Engineer: How does a nanobody cover a sheet of greasy and aromatic side chains while also satisfying the charged and polar groups around it? That is the problem at this site on a bacterial DUF1934 domain-containing protein.

The target is: MKEDYLITIHGTMEQDGESDSVKLMTRGSFVKRNGSFFISYKETEATGYAGCVTTVKVEDSHKVSMLRFGPAPSQLVIEKGRRHVCHYETGHGSLSLGVAADEIHSRLSDEGGTVRFSYLLDMETAAVSRNIVKITVKPAN

The starting nanobody is: QLQLVESGGGLVQAGGSMRLSCAASRNIRYSMVHWHRQAPGKQRELVAKILGDRTDYADSVKGRFTISRDNTKNTVYLQMNSLKVEDTAVYYCAAFDQLRGTDYWGQGTQVTVSS

Folding the sequences together gives this model.
Amino acid sequence: MKEDYLITIHGTMEQDGESDSVKLMTRGSFVKRNGSFFISYKETEATGYAGCVTTVKVEDSHKVSMLRFGPAPSQLVIEKGRRHVCHYETGHGSLSLGVAADEIHSRLSDEGGTVRFSYLLDMETAAVSRNIVKITVKPAN
Amino acid sequence: QLQLVESGGGLVQAGGSMRLSCAASRNIRYSMVHWHRQAPGKQRELVAKILGDRTDYADSVKGRFTISRDNTKNTVYLQMNSLKVEDTAVYYCAAFDQLRGTDYWGQGTQVTVSS
């Protein structure tokens, strides 16, 4: 994987009127294929998932998928108008979490840009928390 | 990054009680936190999970186990009552990383229930 892009991820988590934020900056790849954008980066020992590759697939302002490939695969699908049950492989069992898109705004082009999306999490009940993620992609040069 | 450390395991007689702790190195208030267990020769299985104030349990532990959290200590607990020999396992704590869509796992703590 060529790591020609700087990828900045800013996440905000909201629950019960309180919030907190985290930021990640990493190098990775960025490509457009079949009308979708793919943002990919390698996980490290510091992230706890060495040997995995995370890919964020952006389908316009309609659907964002966060995919982890490798020894601990996972899939988080955020789609407008459709609730998904996301399945996380734990080695010997799976954990399910309900995920529903709140907002998705993509301003990605062939040279990078920004996608911002938010989603609600539930455990088969009313939504418990809300997450807001902004990913910025630019050439690392 | 996030580190999880389980503690509180050990040897207990059937019918007894034990409390496990999962201490996090940073704020896990917004994370789904779950306990799994793995008995010798068996697959790892979900025991309990908590998100916000919502909890869910495997059928085999309902009414006997309680998951709870103390956000001021960044710690999640598993209170285990009416323990059975079949509860013998290594118990693992995990927290969902919402930014990466993945889990962080602790190293586990052994629980042994003797008859």

Analyst: The structures and binding outcomes here are all predictions, with no measured affinities behind them. Numbering runs sequentially along each chain, without an antibody scheme. Each step mutates the binder and is compared with the running best, initially the starting design.

Engineer: What do R54Q, L99K and G101R do together?

Analyst: Computed binding goes down sharply. Originally, binder R54 hydrogen-bonds to target T125, L99 rests on target V22, and the G101 backbone bonds to target S74. The variant has no reliable pose. Two long cations may fit poorly in CDR3, but no single mutation can be blamed.

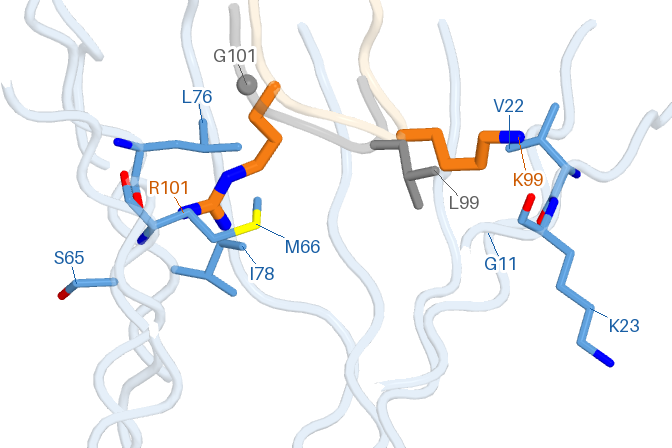
G101R and L99K are overlaid on the earlier pose near target V22, M66 and L76, with old side chains gray, new ones orange and target residues blue. Here and below, any dashes link polar atoms that lie close in one sampled model; some don't hold up in repeat predictions, and the text doesn't count them.

Engineer: What about Y30N, in CDR1?

Analyst: It ranks far worse. The tyrosine lies across target M13, E14, Q15 and E18 through D20, and hydrogen-bonds to the S19 backbone. Asparagine yields no dependable placement, plausibly because a small amide cannot replace that broad ring.

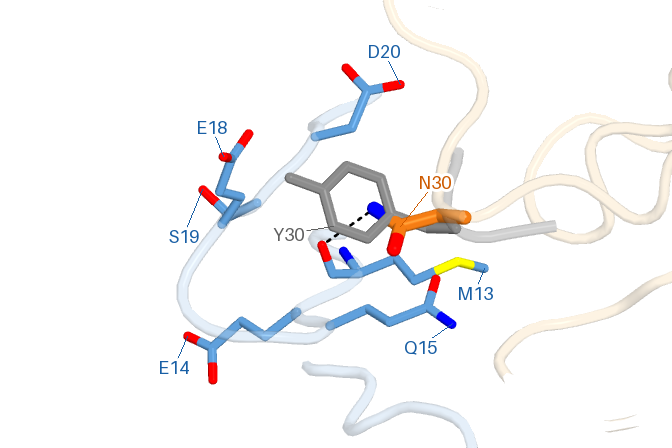
Y30N is shown with target M13, E14, Q15, E18, S19 and D20.

Engineer: And L51N, in CDR2?

Analyst: The predicted effect is strongly negative, so the starting design stays. Leucine sits against target L121, M123 and V128. The variant's pose is uncertain, but an amide there would probably give up water without finding good polar partners.

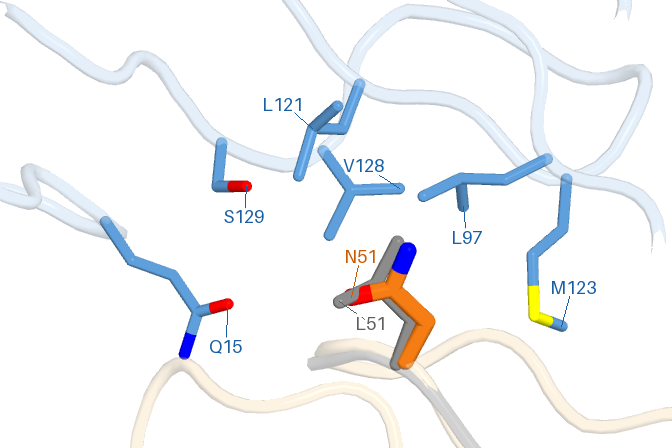
L51N is overlaid on the earlier pose beside target L121, M123 and V128.

Engineer: How does N27K fare?

Analyst: Predicted binding is improved, and N27K joins the running best. In CDR1, a hydrogen bond to target D20 becomes a salt bridge with added packing, and binder Y30 also gains a hydrogen bond to D20. A positive charge seems to suit this acidic strand.

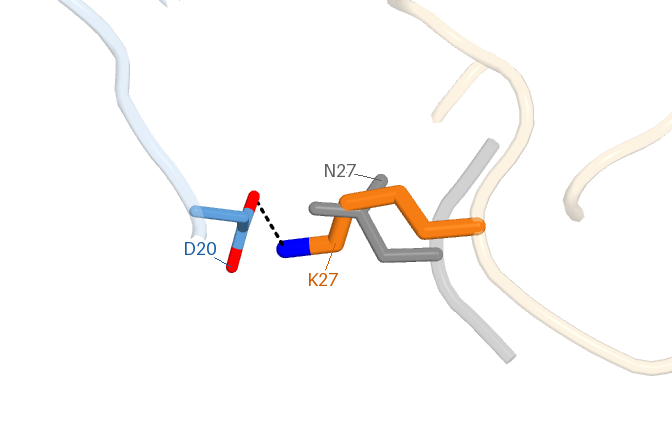
N27K is shown beside target D20.

Engineer: What happens with H34M, at the end of CDR1?

Analyst: It ranks worse. Both side chains touch target L95, so that contact does not explain it. Binder F96 gains L95, but the hydrogen bonds from binder Y30 to target D20 and from binder K49 to the target S96 backbone disappear, which may be the cost.

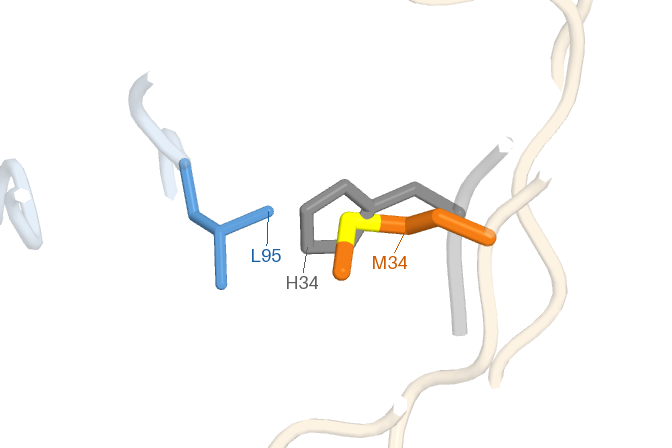
H34M is shown beside target L95.

Engineer: Suppose K27D comes with D103I and Y104W in CDR3.

Analyst: Computed binding goes down. The pose changes and the salt bridge to target D20 is lost, as expected when acid faces acid. Binder D103 leaned on target Y88, whereas isoleucine only grazes L97. Tryptophan keeps target Y49 but loses G48. Their separate costs are unknown.

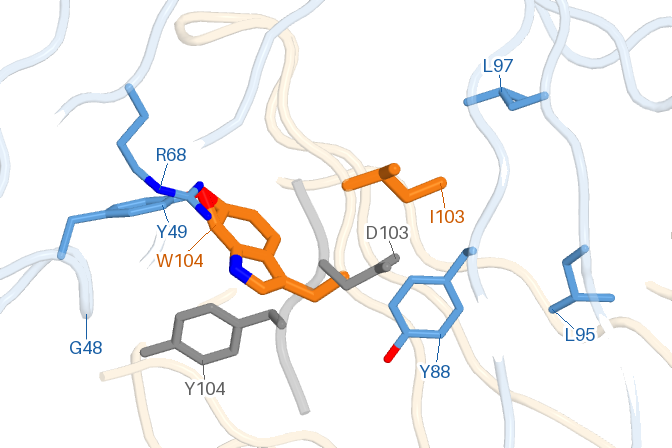
D103I and Y104W appear with target G48, Y49, Y88 and L97.

Engineer: What about R29K, R54H and D103F?

Analyst: Computed binding goes up, and all three carry forward. Binder K29 retains the backbone bond to target Q15 and makes a salt bridge to E18. H54 only brushes the target where arginine packed against T125 and V128. F103 keeps target Y88 and adds L95, while binder F96 leaves Y88 and gains target L76 and L121. A ring plausibly suits this nonpolar patch better than a carboxylate, though the step does not isolate it.

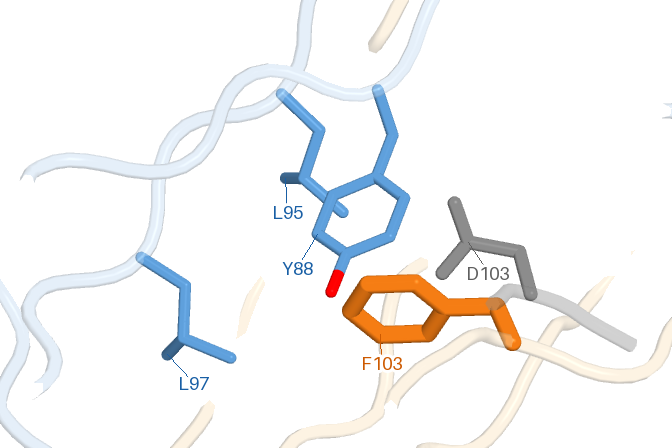
D103F is shown with target Y88, L95 and L97.

Engineer: What does Y104F do?

Analyst: It is predicted to stabilize the complex and enters the running best. The ring keeps target Y49 and adds G48, and binder F103 reaches target L97, although a backbone bond from binder G101 to target Y88 goes. Removing the hydroxyl may let these neighboring rings settle more closely.

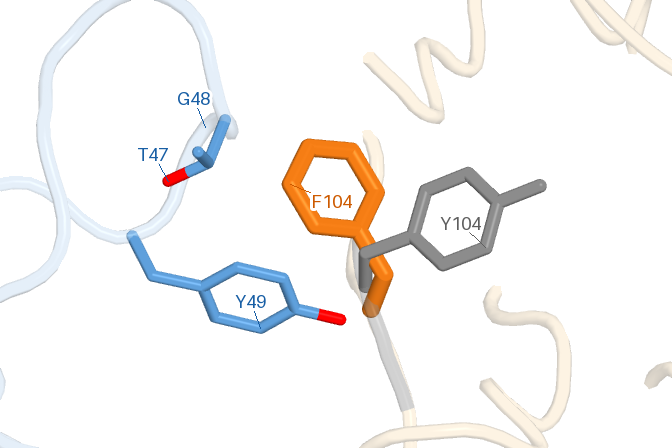
Y104F is shown with target T47, G48 and Y49.

Engineer: And H34S, Q98T and T102V together?

Analyst: Predicted binding is reduced. Serine loses histidine's contact with target L95. In CDR3, T98 hydrogen-bonds to target Y119 and N131 and touches L121, but gives up M13. V102 keeps target R68 and adds Y49, but lacks the hydroxyl for bonding to S74. The losses apparently outweigh the gains.

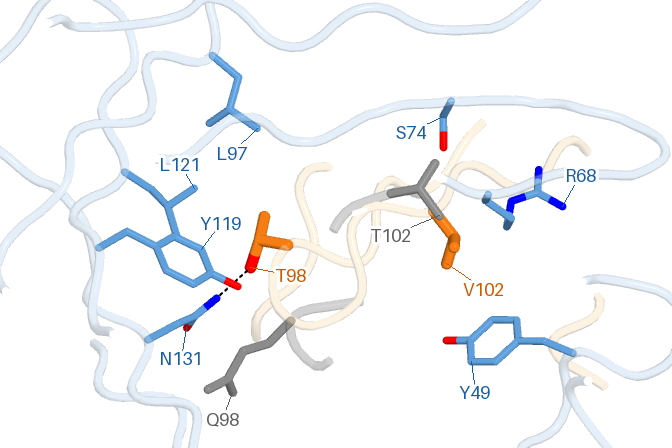
Q98T and T102V appear with target Y49, R68, S74, Y119, L121 and N131.

Engineer: How do Y30F, K49W and F103Y compare?

Analyst: That combination ranks worse. Binder F30 lacks tyrosine's hydrogen bond to target D20. In CDR2, W49 keeps target M123 but loses L95 and the S96 backbone bond. Binder Y103 also leaves L95. Either the lost polar bonds or the reduced cover of that leucine could matter.

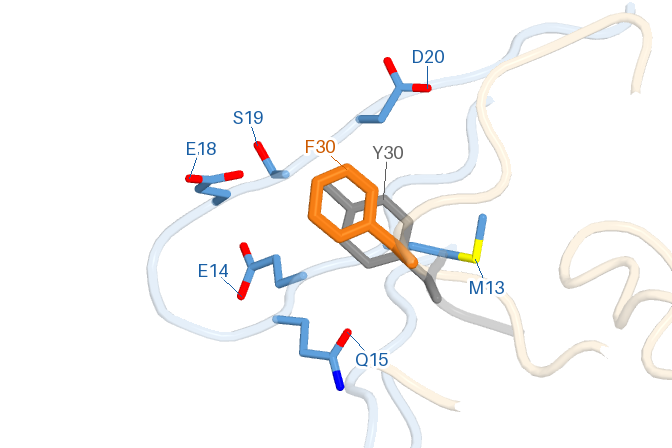
Y30F is shown with target M13, E14, Q15, E18, S19 and D20.

Engineer: What follows from M32D, H54R and F103L?

Analyst: The predicted effect is negative. Binder M32, in CDR1, lies against target L97 and M123, while aspartate hardly reaches L97. L103 retains only target Y88, dropping L95 and L97. R54 hydrogen-bonds to target T125, but that seems too little to offset thinner hydrophobic packing and lost bonds to target D20.

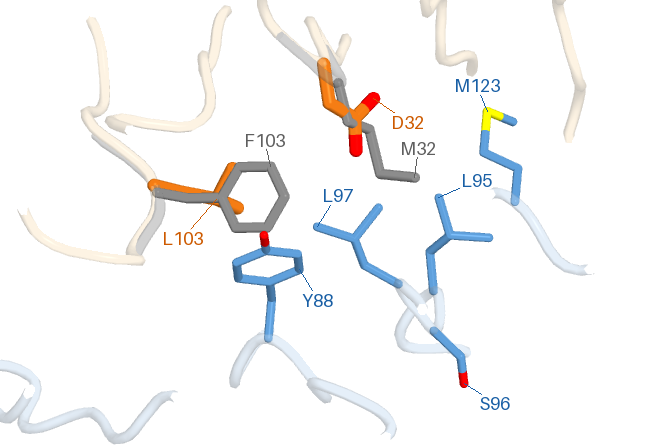
F103L and M32D appear with target Y88, L95, L97 and M123.

Engineer: What about K49L alone?

Analyst: Computed binding goes down steeply. Leucine keeps target M123 but loses L95 and the S96 backbone bond, and CDR1 loses bonds to target Q15 and D20. Lysine probably does two jobs, packing with its carbon chain and donating a hydrogen bond from its tip. Neither leucine nor tryptophan reproduces that.

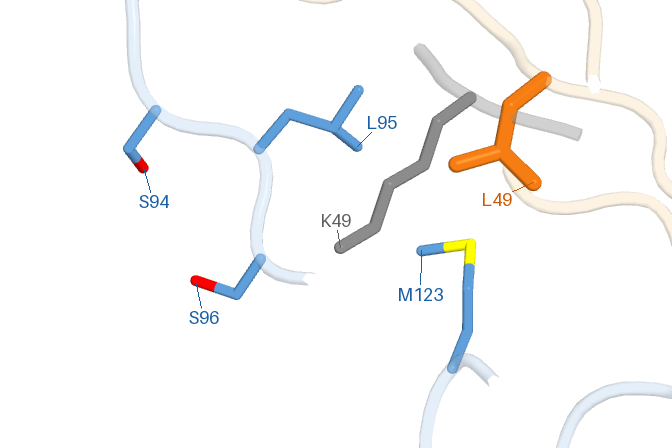
K49L is shown with target S94, L95, S96 and M123.

Engineer: And L51W?

Analyst: It is predicted to destabilize the complex greatly. Tryptophan keeps target L121, M123 and V128, and adds L97 and a hydrogen bond to Q15. However, the pose shifts and binder K27 loses its salt bridge to target D20. The larger ring seems to gain local contacts at the expense of the overall fit.

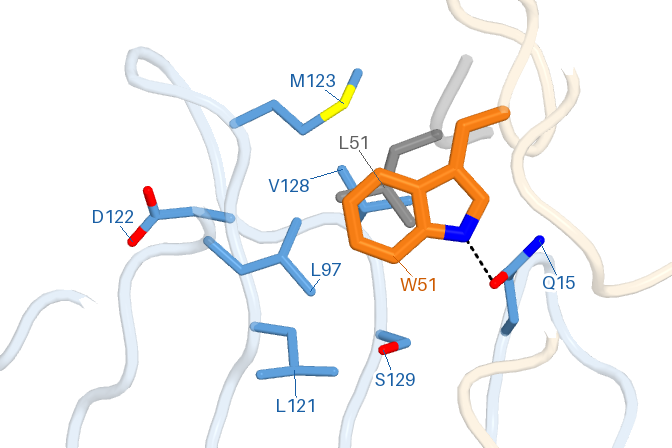
L51W is shown with target Q15, L97, L121, M123 and V128.

Engineer: Where do Y30W, L51F and T102L land?

Analyst: They rank far worse. Binder W30 covers much of the same strand without bonding to target D20. F51 trades target D122 for L97, and L102 adds target E43 and Y49 but loses the S74 bond. Excess bulk would fit the L51W result, though these mutations are not separated.

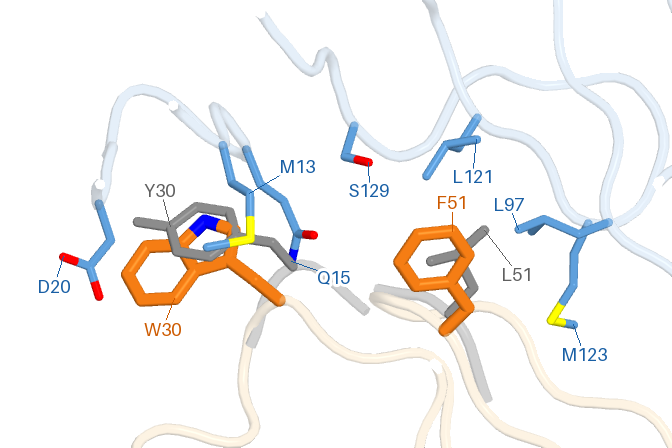
Y30W and L51F appear with target M13, Q15, D20, L97, L121 and M123.

Engineer: What is the effect of Y30R, K49E and T102S?

Analyst: Predicted binding is greatly reduced. With no trustworthy pose, the new contacts are unknown. The old residues hydrogen-bond to target D20, S96 and S74, respectively. Glutamate cannot donate as lysine does, and arginine may replace tyrosine's ring poorly despite the nearby acids.

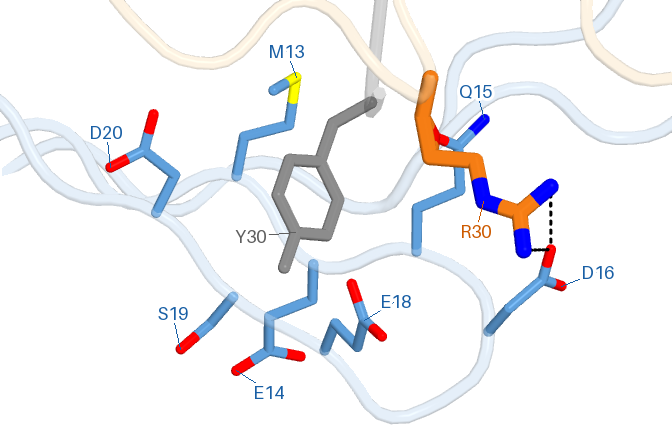
Y30R is shown with target M13, E14, Q15, D16, E18, S19 and D20.

Engineer: Which design is best overall?

Analyst: The one carrying N27K, R29K, R54H, D103F and Y104F. It ranks far better than the start, and its interface is predicted with confidence.

Its sequence is: QLQLVESGGGLVQAGGSMRLSCAASRKIKYSMVHWHRQAPGKQRELVAKILGDHTDYADSVKGRFTISRDNTKNTVYLQMNSLKVEDTAVYYCAAFDQLRGTFFWGQGTQVTVSS

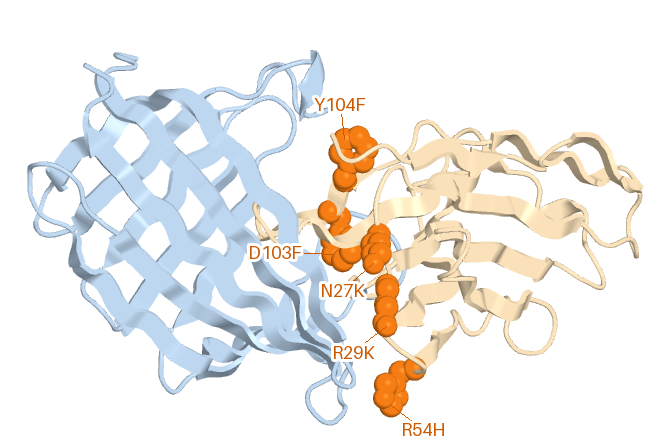
The final complex shows the target in pale blue and the binder in pale orange, with side chains that differ from the start as orange spheres.

Engineer: So what does this target want from a binder?

Analyst: Along the acidic strand, the predictions favor lysine at binder position 27 and tyrosine at 30, both engaging target D20. Over the hydrophobic sheet, they favor a medium-sized leucine at 51 and a lysine at 49 that both packs and bonds to the target backbone. At 104 they prefer phenylalanine to tyrosine, against target G48 and Y49, and at 34 histidine, against target L95.

Combined mutations give less direct support to binder F103 and M32 around target L97, and to the polar Q98 and T102. Binder K29 and H54 are retained, but their individual value is unknown.

The predictions disfavor a small polar residue or a large ring at 51, replacing tyrosine at 30, and removing the amine at 49. Acids at 27 or 32 also look unhelpful. Extra local contact is a poor trade in these models when it disturbs the polar anchors elsewhere.